Mutations at the interface of a nanobody with a SnoaL-like domain

The nanobody covers a surface of a SnoaL-like domain-containing protein from Actinomycetes that is formed by two helical segments, neighbouring strands and two loops, one rich in proline and the other bearing aromatic residues. All structures and binding changes described here are computed, and none has been confirmed by measurement.

Target sequence: MNTHITSARDVPTRLFAAFDAGDIAAVDTLVSPDLVDHNLPPGAPSAIEGMKGMIAAMRDGFTNPHHEIVYQAETDDGWVVSQWVVTATHTGPWFGLPATGRDVTCSGIDLARVVDGRIVEVRHVEELLQLQMQMQLTG

Starting nanobody sequence: EVQLVESGGGLVQTGDSLRLSCAASGSISNALASAWFRQAPGKQRELVARVFIDGVTNYADFAKVRFTISRDTAKQTVYLQMSSLRPEDTAVYYCAVAFRFKPYWGQGTQVTVSS

Predicted structure:
């Protein structure tokens, strides 16, 4: 049943752990090099390189990142829906904004299609205004 | 591949105006912020102006009066209107957008202001 077969949700769950650990190399294990990102940020060179760049940027500007998966479900056609909250401390400069030392929270929802133990396709939304407000507030 | 491409730089005289444009091949509506930075020879890259997803803008002190950042999300373009240019504004100007924690950069456009 489950002892020797990775559940589809195990893949995004391990990817979130790789983000928290700053483990860029894990992306090559968990994600297809031909990843399709339907919400690819402007300026990103490719979906997989964008993902690796995000891990690096989190490491450079923030400490103690932690993704909590609040809700997760699998669809019949191989998508894993993950509602998540990431917390971290803003300890480095970011995009011309000096470090605030504050704890910040960003939440979002990812849809990841898993094929043969790898993510091949994603859709995602993030509560960016929530993040902006926390990074601008200095108390 | 999504890219940011700056244009509108060049050689101008003190007191001139210039408008820089940054064309994105993807949607800038998904960016937390869009910005212009500049780097003069021998100096570190510095913020010129930033506009956040909700329209809030920030300017460096040297830019507050003379420069205006704007964006056109229908055209996926970020603009920097520069006026009253001075020789100290000479730099490579970089368009940037930030998605969550990661900034993405264009290749830059040279602005040279002669006395």
């Amino acid at each position: 049943m489950n002892t020797h077969i990775t559940s589809a949700r195990d893949v995004p769950t391990r990817l979130f752990a790789a983000f928290d650990a700053g483990d860029i190399a894990a992306v090559d294990t968990l994600v297809s090099p031909d990843l399709v990102d339907h919400n690819l940020p402007p300026g990103a060179p490719s979906a997989i390189e964008g993902m690796k760049g995000m891990i690096a940027a989190m490491r450079d500007g923030f400490t103690n990142p932690h993704h909590e998966i609040v809700y997760q479900a699998e669809t019949d056609d191989g998508w894993v829906v993950s509602q998540w909250v990431v917390t971290a401390t803003h300890t480095g400069p970011w995009f011309g904004l000096p470090a605030t030392g504050r704890d910040v929270t960003c939440s979002g929802i990812d849809l990841a299609r898993v094929v043969d133990g790898r993510i091949v396709e994603v859709r995602h939304v993030e509560e960016l205004l929530q993040l902006q407000m926390q990074m601008q507030l200095t108390g | 591949e999504v890219q940011l491409v700056e244009s509108g730089g060049g050689l101008v005289q003190t007191g001139d105006s210039l408008r820089l444009s940054c064309a994105a091949s993807g949607s800038i509506s998904n960016a937390l912020a869009s910005a212009w930075f500049r780097q003069a020879p021998g100096k570190q890259r510095e913020l010129v102006a930033r506009v956040f997803i909700d329209g809030v803008t920030n300017y460096a002190d040297f830019a507050k009066v003379r420069f205006t950042i704007s964006r056109d999300t229908a055209k996926q373009t970020v603009y920097l209107q520069m006026s009253s240019l001075r020789p100290e504004d000479t730099a490579v100007y970089y368009c940037a957008v930030a998605f969550r924690f990661k900034p993405y950069w264009g290749q830059g456009t040279q602005v040279t202001v002669s006395s």

Numbering is sequential along each chain and follows no antibody scheme. Target residues are identified as such, and all others belong to the binder. Each variant is built on, and compared with, the baseline, meaning the best design up to that point.

The first variant is A33W/R100F. A33 in CDR1 rests against target F95, while R100 in CDR3 contacts target M54 and L128, forms a salt bridge with target E126 and hydrogen-bonds through its backbone to target W94. This binder is predicted to engage the target far less tightly than the baseline does, and no reliable complex emerges. Tryptophan may crowd target F95 and phenylalanine cannot pair with a glutamate, but the two effects are not separable.

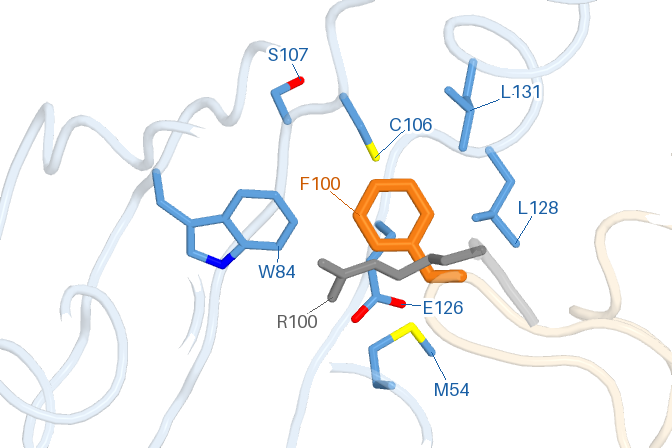
R100F, laid onto the baseline pose, near target M54, W84, E126 and L128, with the old side chain gray, the new one orange and target residues blue. In every panel, a dashed line is a polar contact in that particular model; some don't hold up in repeat predictions, and the text doesn't count them.

R50G/F52D alters CDR2, where R50 lies against target F95 and hydrogen-bonds to its backbone, and F52 covers target Q132 and Q136. The pair appears strongly detrimental to predicted binding. The binder cannot be placed with confidence, plausibly because two large contact surfaces and a hydrogen-bond donor disappear together.

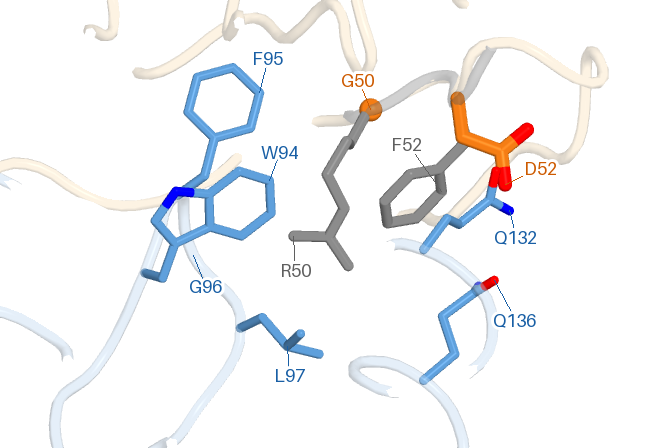
R50G/F52D, laid onto the baseline pose, near target F95, L97, Q132 and Q136.

N30S shortens a CDR1 residue that only grazes target L128. For this variant, the predicted affinity improves. Serine is just as peripheral, and the salt bridge from R100 to target E126 is absent from this model, so the contacts do not explain the gain. N30S enters the baseline.

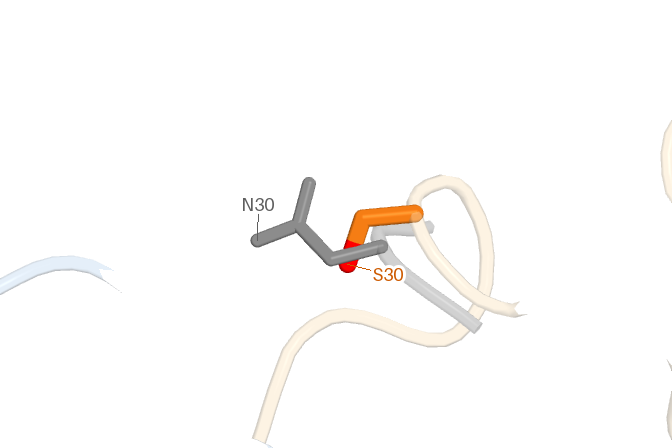
N30S, with no target residue close enough to be drawn.

V56L/K102R changes V56 in CDR2, which touches target Q136, and K102 in CDR3, which lies along the helix at target G53, M54 and A57. The binder bearing both is modelled to engage the target more tightly than the baseline does. The new residues keep the same partners. Slightly larger side chains of similar chemistry may cover them better, although neither mutation can be credited alone. Both are carried forward.

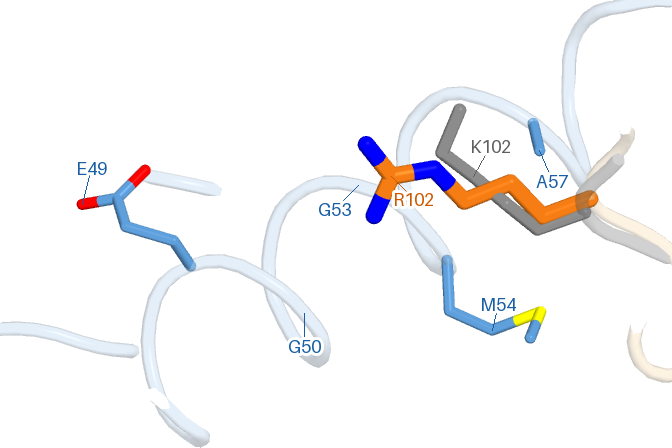
K102R beside target E49, G50, G53, M54 and A57.

F99L replaces a CDR3 aromatic ring that sits against target P41. The mutation appears highly detrimental to predicted binding. Leucine still reaches the proline, so simply touching it is not enough. Aromatic rings stack well on proline, and the flat phenyl group may also support the shape of CDR3.

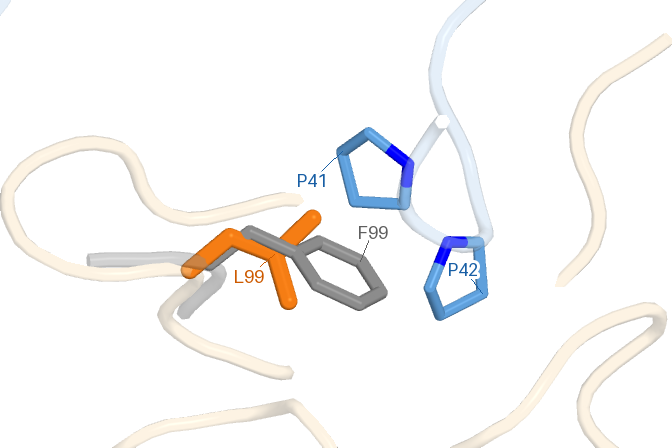
F99L beside target P41 and P42.

S30F/F99Y enlarges both S30, at the fringe near target L128, and F99, against target P41. For this variant, the computed affinity declines sharply. F30 remains marginal, whereas Y99 keeps the proline contact, meets target H124 and hydrogen-bonds to target H124 and E126. Elsewhere, L32 loses target L131. The added hydrogen bonds may not repay the cost of burying a hydroxyl, but F30 could equally be responsible.

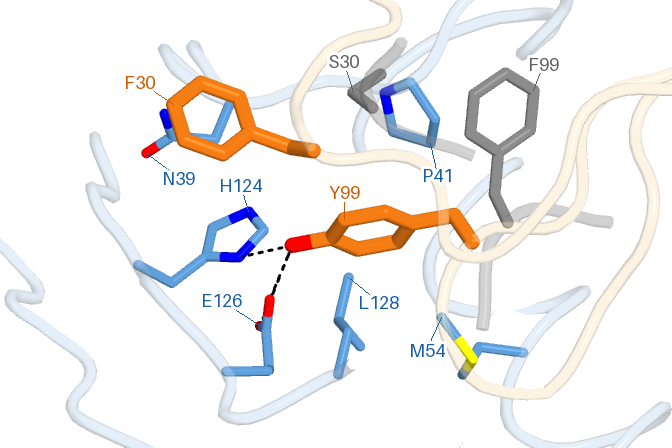
S30F/F99Y with target P41, M54, H124, E126 and L128.

In L56I/P103D, the original residues contact target Q136 and F95, respectively. The resulting binder is predicted to hold the target much less tightly than the baseline does, and has no dependable bound position. Exchanging a rigid, nonpolar proline for a charge beside an aromatic ring seems the likelier cause, though L56I is not tested alone.

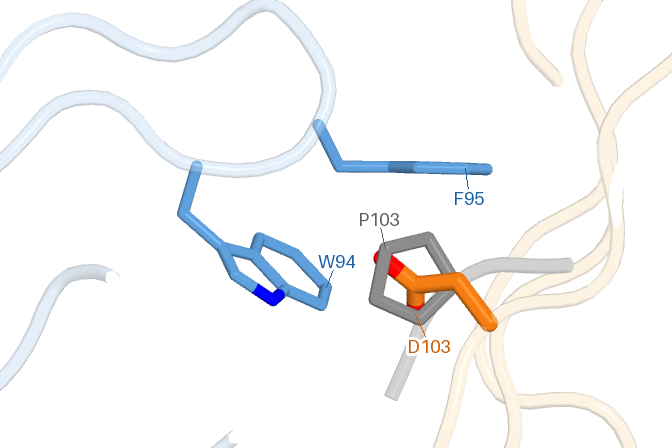
P103D, laid onto the baseline pose, near target W94 and F95.

R50E reverses the charge of a residue that, in the current baseline, contacts target F95 and L97 and hydrogen-bonds to the backbone of the former. It appears detrimental to predicted binding. Glutamate only brushes these residues and the hydrogen bond is gone, presumably because a carboxylate cannot donate to a backbone carbonyl. Contacts gained by R100, F101 and Y104, with target W84, V86 and P41 respectively, do not compensate.

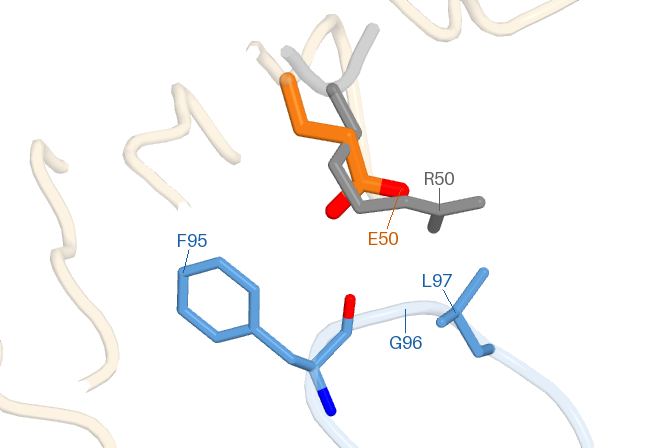
R50E beside target F95, G96 and L97.

I53D places an acid where a CDR2 isoleucine leans on target L128. For this variant, the predicted affinity falls steeply. Aspartate makes no persistent contact and L32 loses target L131, although CDR3 gains the same contacts as with R50E. The exposed leucines of this target helix probably need a nonpolar partner.

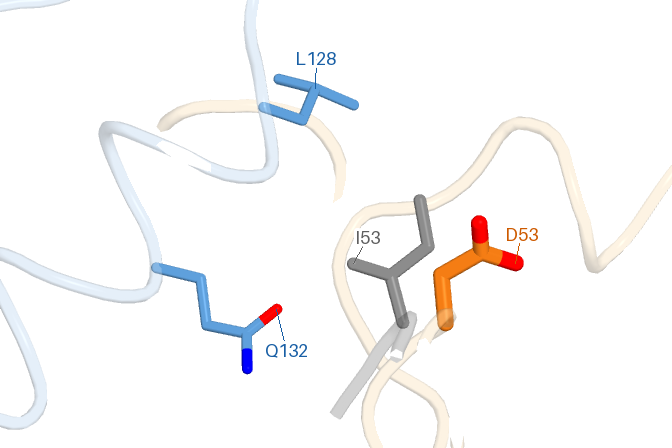
I53D near target L128 and Q132.

A35W enlarges another of the alanines that touch target F95. The binder bearing it is expected to engage the target far more weakly than the baseline does. No credible complex is obtained, suggesting that the small alanine leaves room for the target ring and that tryptophan fills this space.

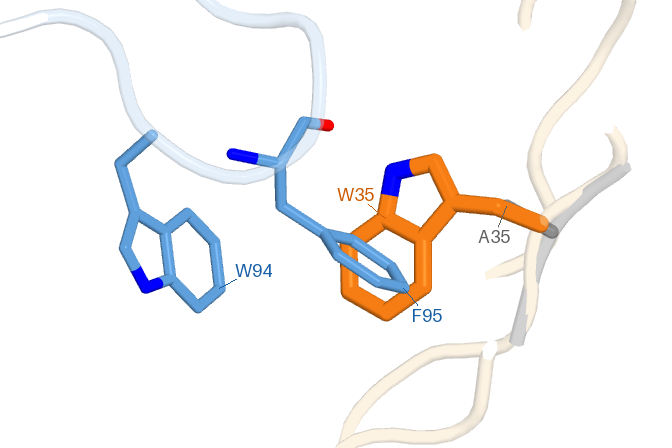
A35W, laid onto the baseline pose, near target W94 and F95.

A98L/F101M changes two CDR3 residues. A98 sits against target W94 and F95, while F101 nestles among target M54, M58, F62 and L131 and hydrogen-bonds through its backbone to target W94. The combination appears severely detrimental in the prediction, which finds no well-defined binding mode. Leucine may obstruct the aromatic loop, methionine may fill the hydrophobic pocket less well, or both.

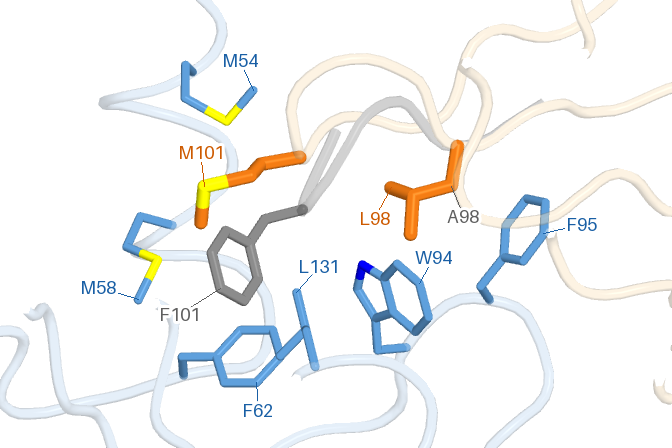
A98L/F101M, laid onto the baseline pose, near target M54, M58, F62, W94, F95 and L131.

A98F/R102Q again alters the alanine beside target W94 and F95, now with the arginine that covers target G53, M54 and A57. The modelled affinity declines greatly, and the placement of the binder is uncertain. Both variants that enlarge A98 thus fare badly, consistent with limited room there, but each carries a second mutation.

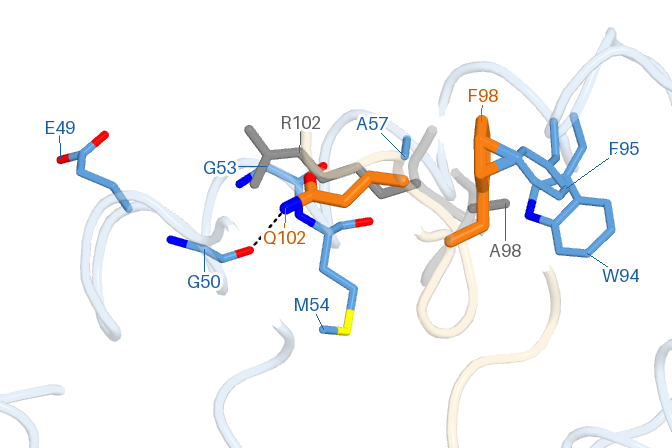
A98F/R102Q near target E49, G53, M54, A57, W94 and F95.

R100N shortens the arginine that contacts target M54, E126 and L128 and, in this baseline, again forms a salt bridge with the glutamate. This binder is predicted to engage the target far less tightly than the baseline does, with no trustworthy bound arrangement. Asparagine lacks both the reach and the charge of arginine. Since the salt bridge comes and goes among baseline models, the packing of the long side chain may matter as well.

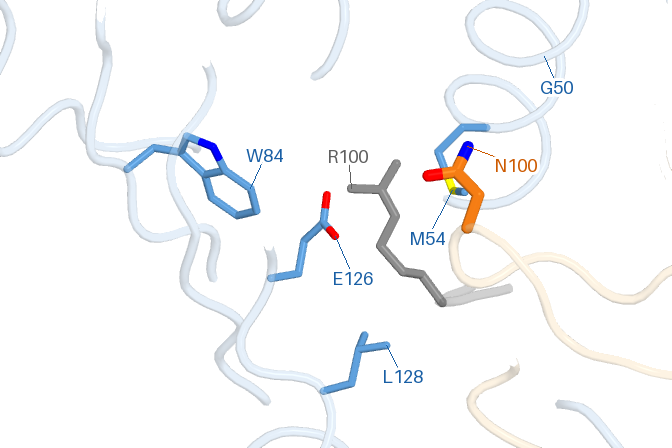
R100N, laid onto the baseline pose, near target M54, W84, E126 and L128.

R50F puts a ring in place of the arginine that touches target F95 and L97 and bonds to the loop backbone. It appears very detrimental to predicted binding. Phenylalanine retains both packing partners but not the hydrogen bond, and framework F37 loses target G96. Every replacement tried at position 50 removes the donor, which suggests that this bond matters. The ring may additionally displace the target loop.

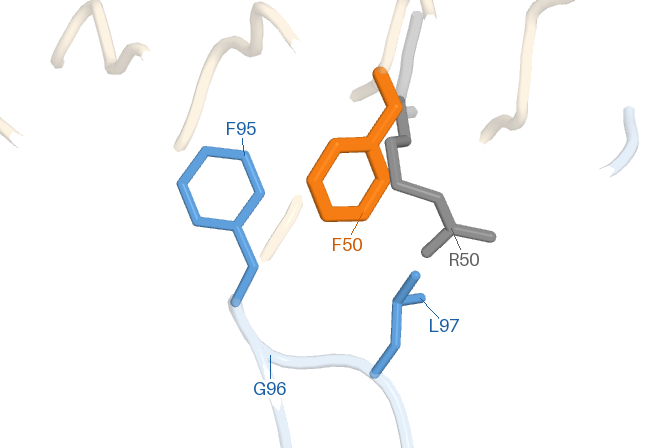
R50F beside target F95, G96 and L97.

R102H changes the residue lying over target G53, M54 and A57. For this variant, the computed affinity declines. Histidine preserves those contacts and adds a hydrogen bond to the backbone of target G53, while R100 no longer packs against target E126. A shorter, mostly neutral side chain may be less suited to a helix that carries target E49 nearby.

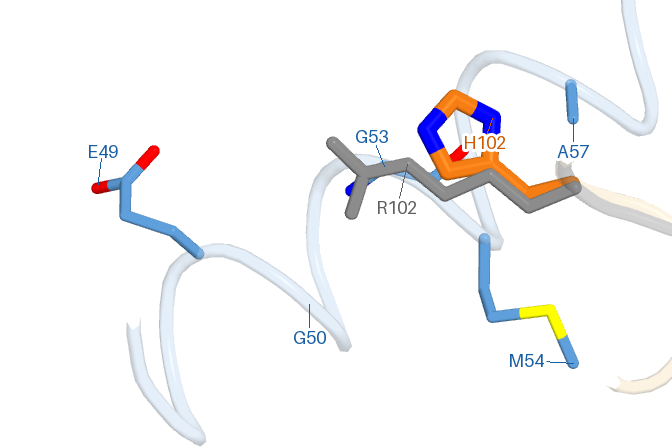
R102H beside target E49, G50, G53, M54 and A57.

D54T modifies a CDR2 aspartate that touches target L129 and hydrogen-bonds to target Q132. The binder bearing it is predicted to engage the target more tightly than the baseline does. Threonine packs against target Q132 and bonds to it through both side chain and backbone, and Y104 adds a contact with target P41. A neutral polar residue probably suits this leucine-rich helix better than a charge does. D54T joins the baseline.

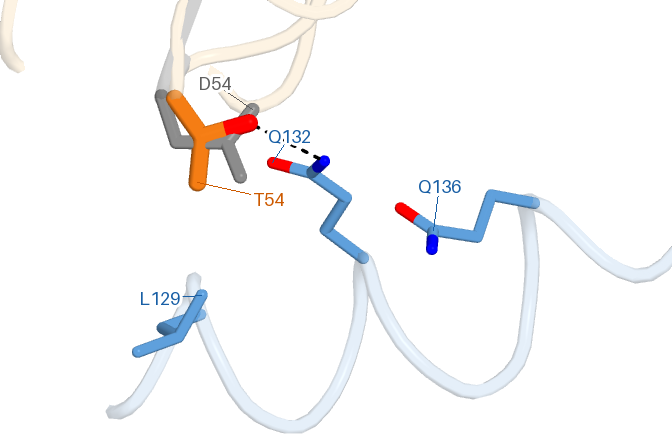
D54T beside target L129, Q132 and Q136.

G26R/Y104F changes G26 in CDR1, which lightly contacts target P42, and Y104 in CDR3, which lies against target P41, G43 and A44. The pair appears strongly detrimental to computed binding, and no convincing complex results. Arginine may disturb a turn that relies on glycine, or the tyrosine hydroxyl may be needed, but the contacts do not distinguish these explanations.

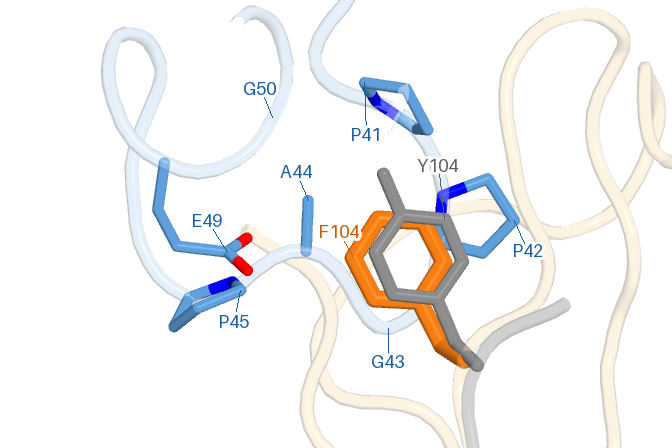
Y104F, laid onto the baseline pose, near target P41, P42, G43, A44 and P45.

V97F/F99M alters V97, which touches target P42, and F99, which now contacts target P41, M54, H124 and E126. The predicted affinity drops markedly. F97 still meets target P42, but M99 retains only target P41. R100 also loses target M54 and R102 loses a baseline salt bridge to target E49, although L32 gains target L128. As with F99L, removing the ring may loosen CDR3, though the bulk of F97 could contribute.

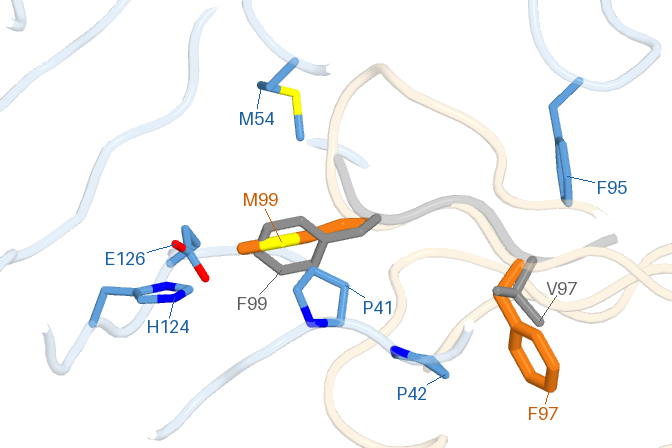
V97F/F99M near target P41, P42, M54, F95, H124 and E126.

The best design overall carries N30S/D54T/V56L/K102R. It is predicted to bind far better than the starting nanobody, and its interface is modelled with confidence.

Final nanobody sequence: EVQLVESGGGLVQTGDSLRLSCAASGSISSALASAWFRQAPGKQRELVARVFITGLTNYADFAKVRFTISRDTAKQTVYLQMSSLRPEDTAVYYCAVAFRFRPYWGQGTQVTVSS

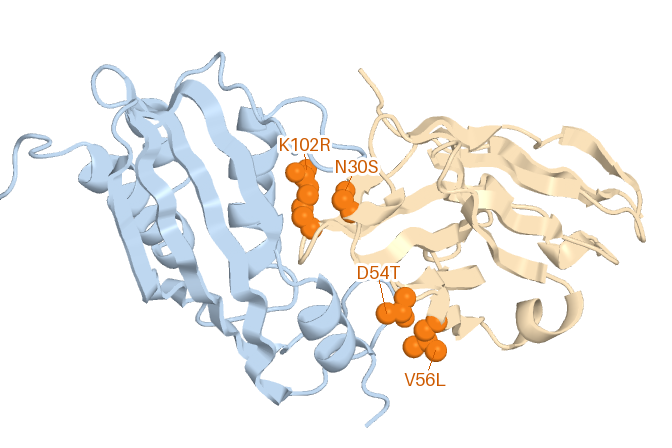
The final complex, with the target pale blue, the binder pale orange and the side chains that differ from the start shown as orange spheres.

The predictions favor a binder that makes room for target F95 and surrounds it with nonpolar residues, here A33, A35, F37, A96, A98 and P103, while R50 donates a hydrogen bond to its backbone. The evidence for a small side chain is direct at position 35 and rests on double mutations at positions 33 and 98. In CDR3, they favor phenylalanine at 99 against target P41 and arginine at 100 reaching toward target E126. F101 occupies the pocket lined by target M54, M58, F62, V86 and L131, and Y104 covers the proline-rich loop, although neither is tested alone. At 102, arginine is preferred to histidine and can pair with target E49.

Along the helix from target L128 to Q136, the models favor a hydrophobic residue at 53 and a neutral hydrogen-bonding one at 54, flanked by F52 and L56. They disfavor acids at 50, 53 and 54, added bulk around target W94 and F95, and shorter replacements for the CDR3 arginines. An extra hydrogen bond does not by itself ensure better predicted binding, and the gains on this surface come from modest substitutions around an intact core.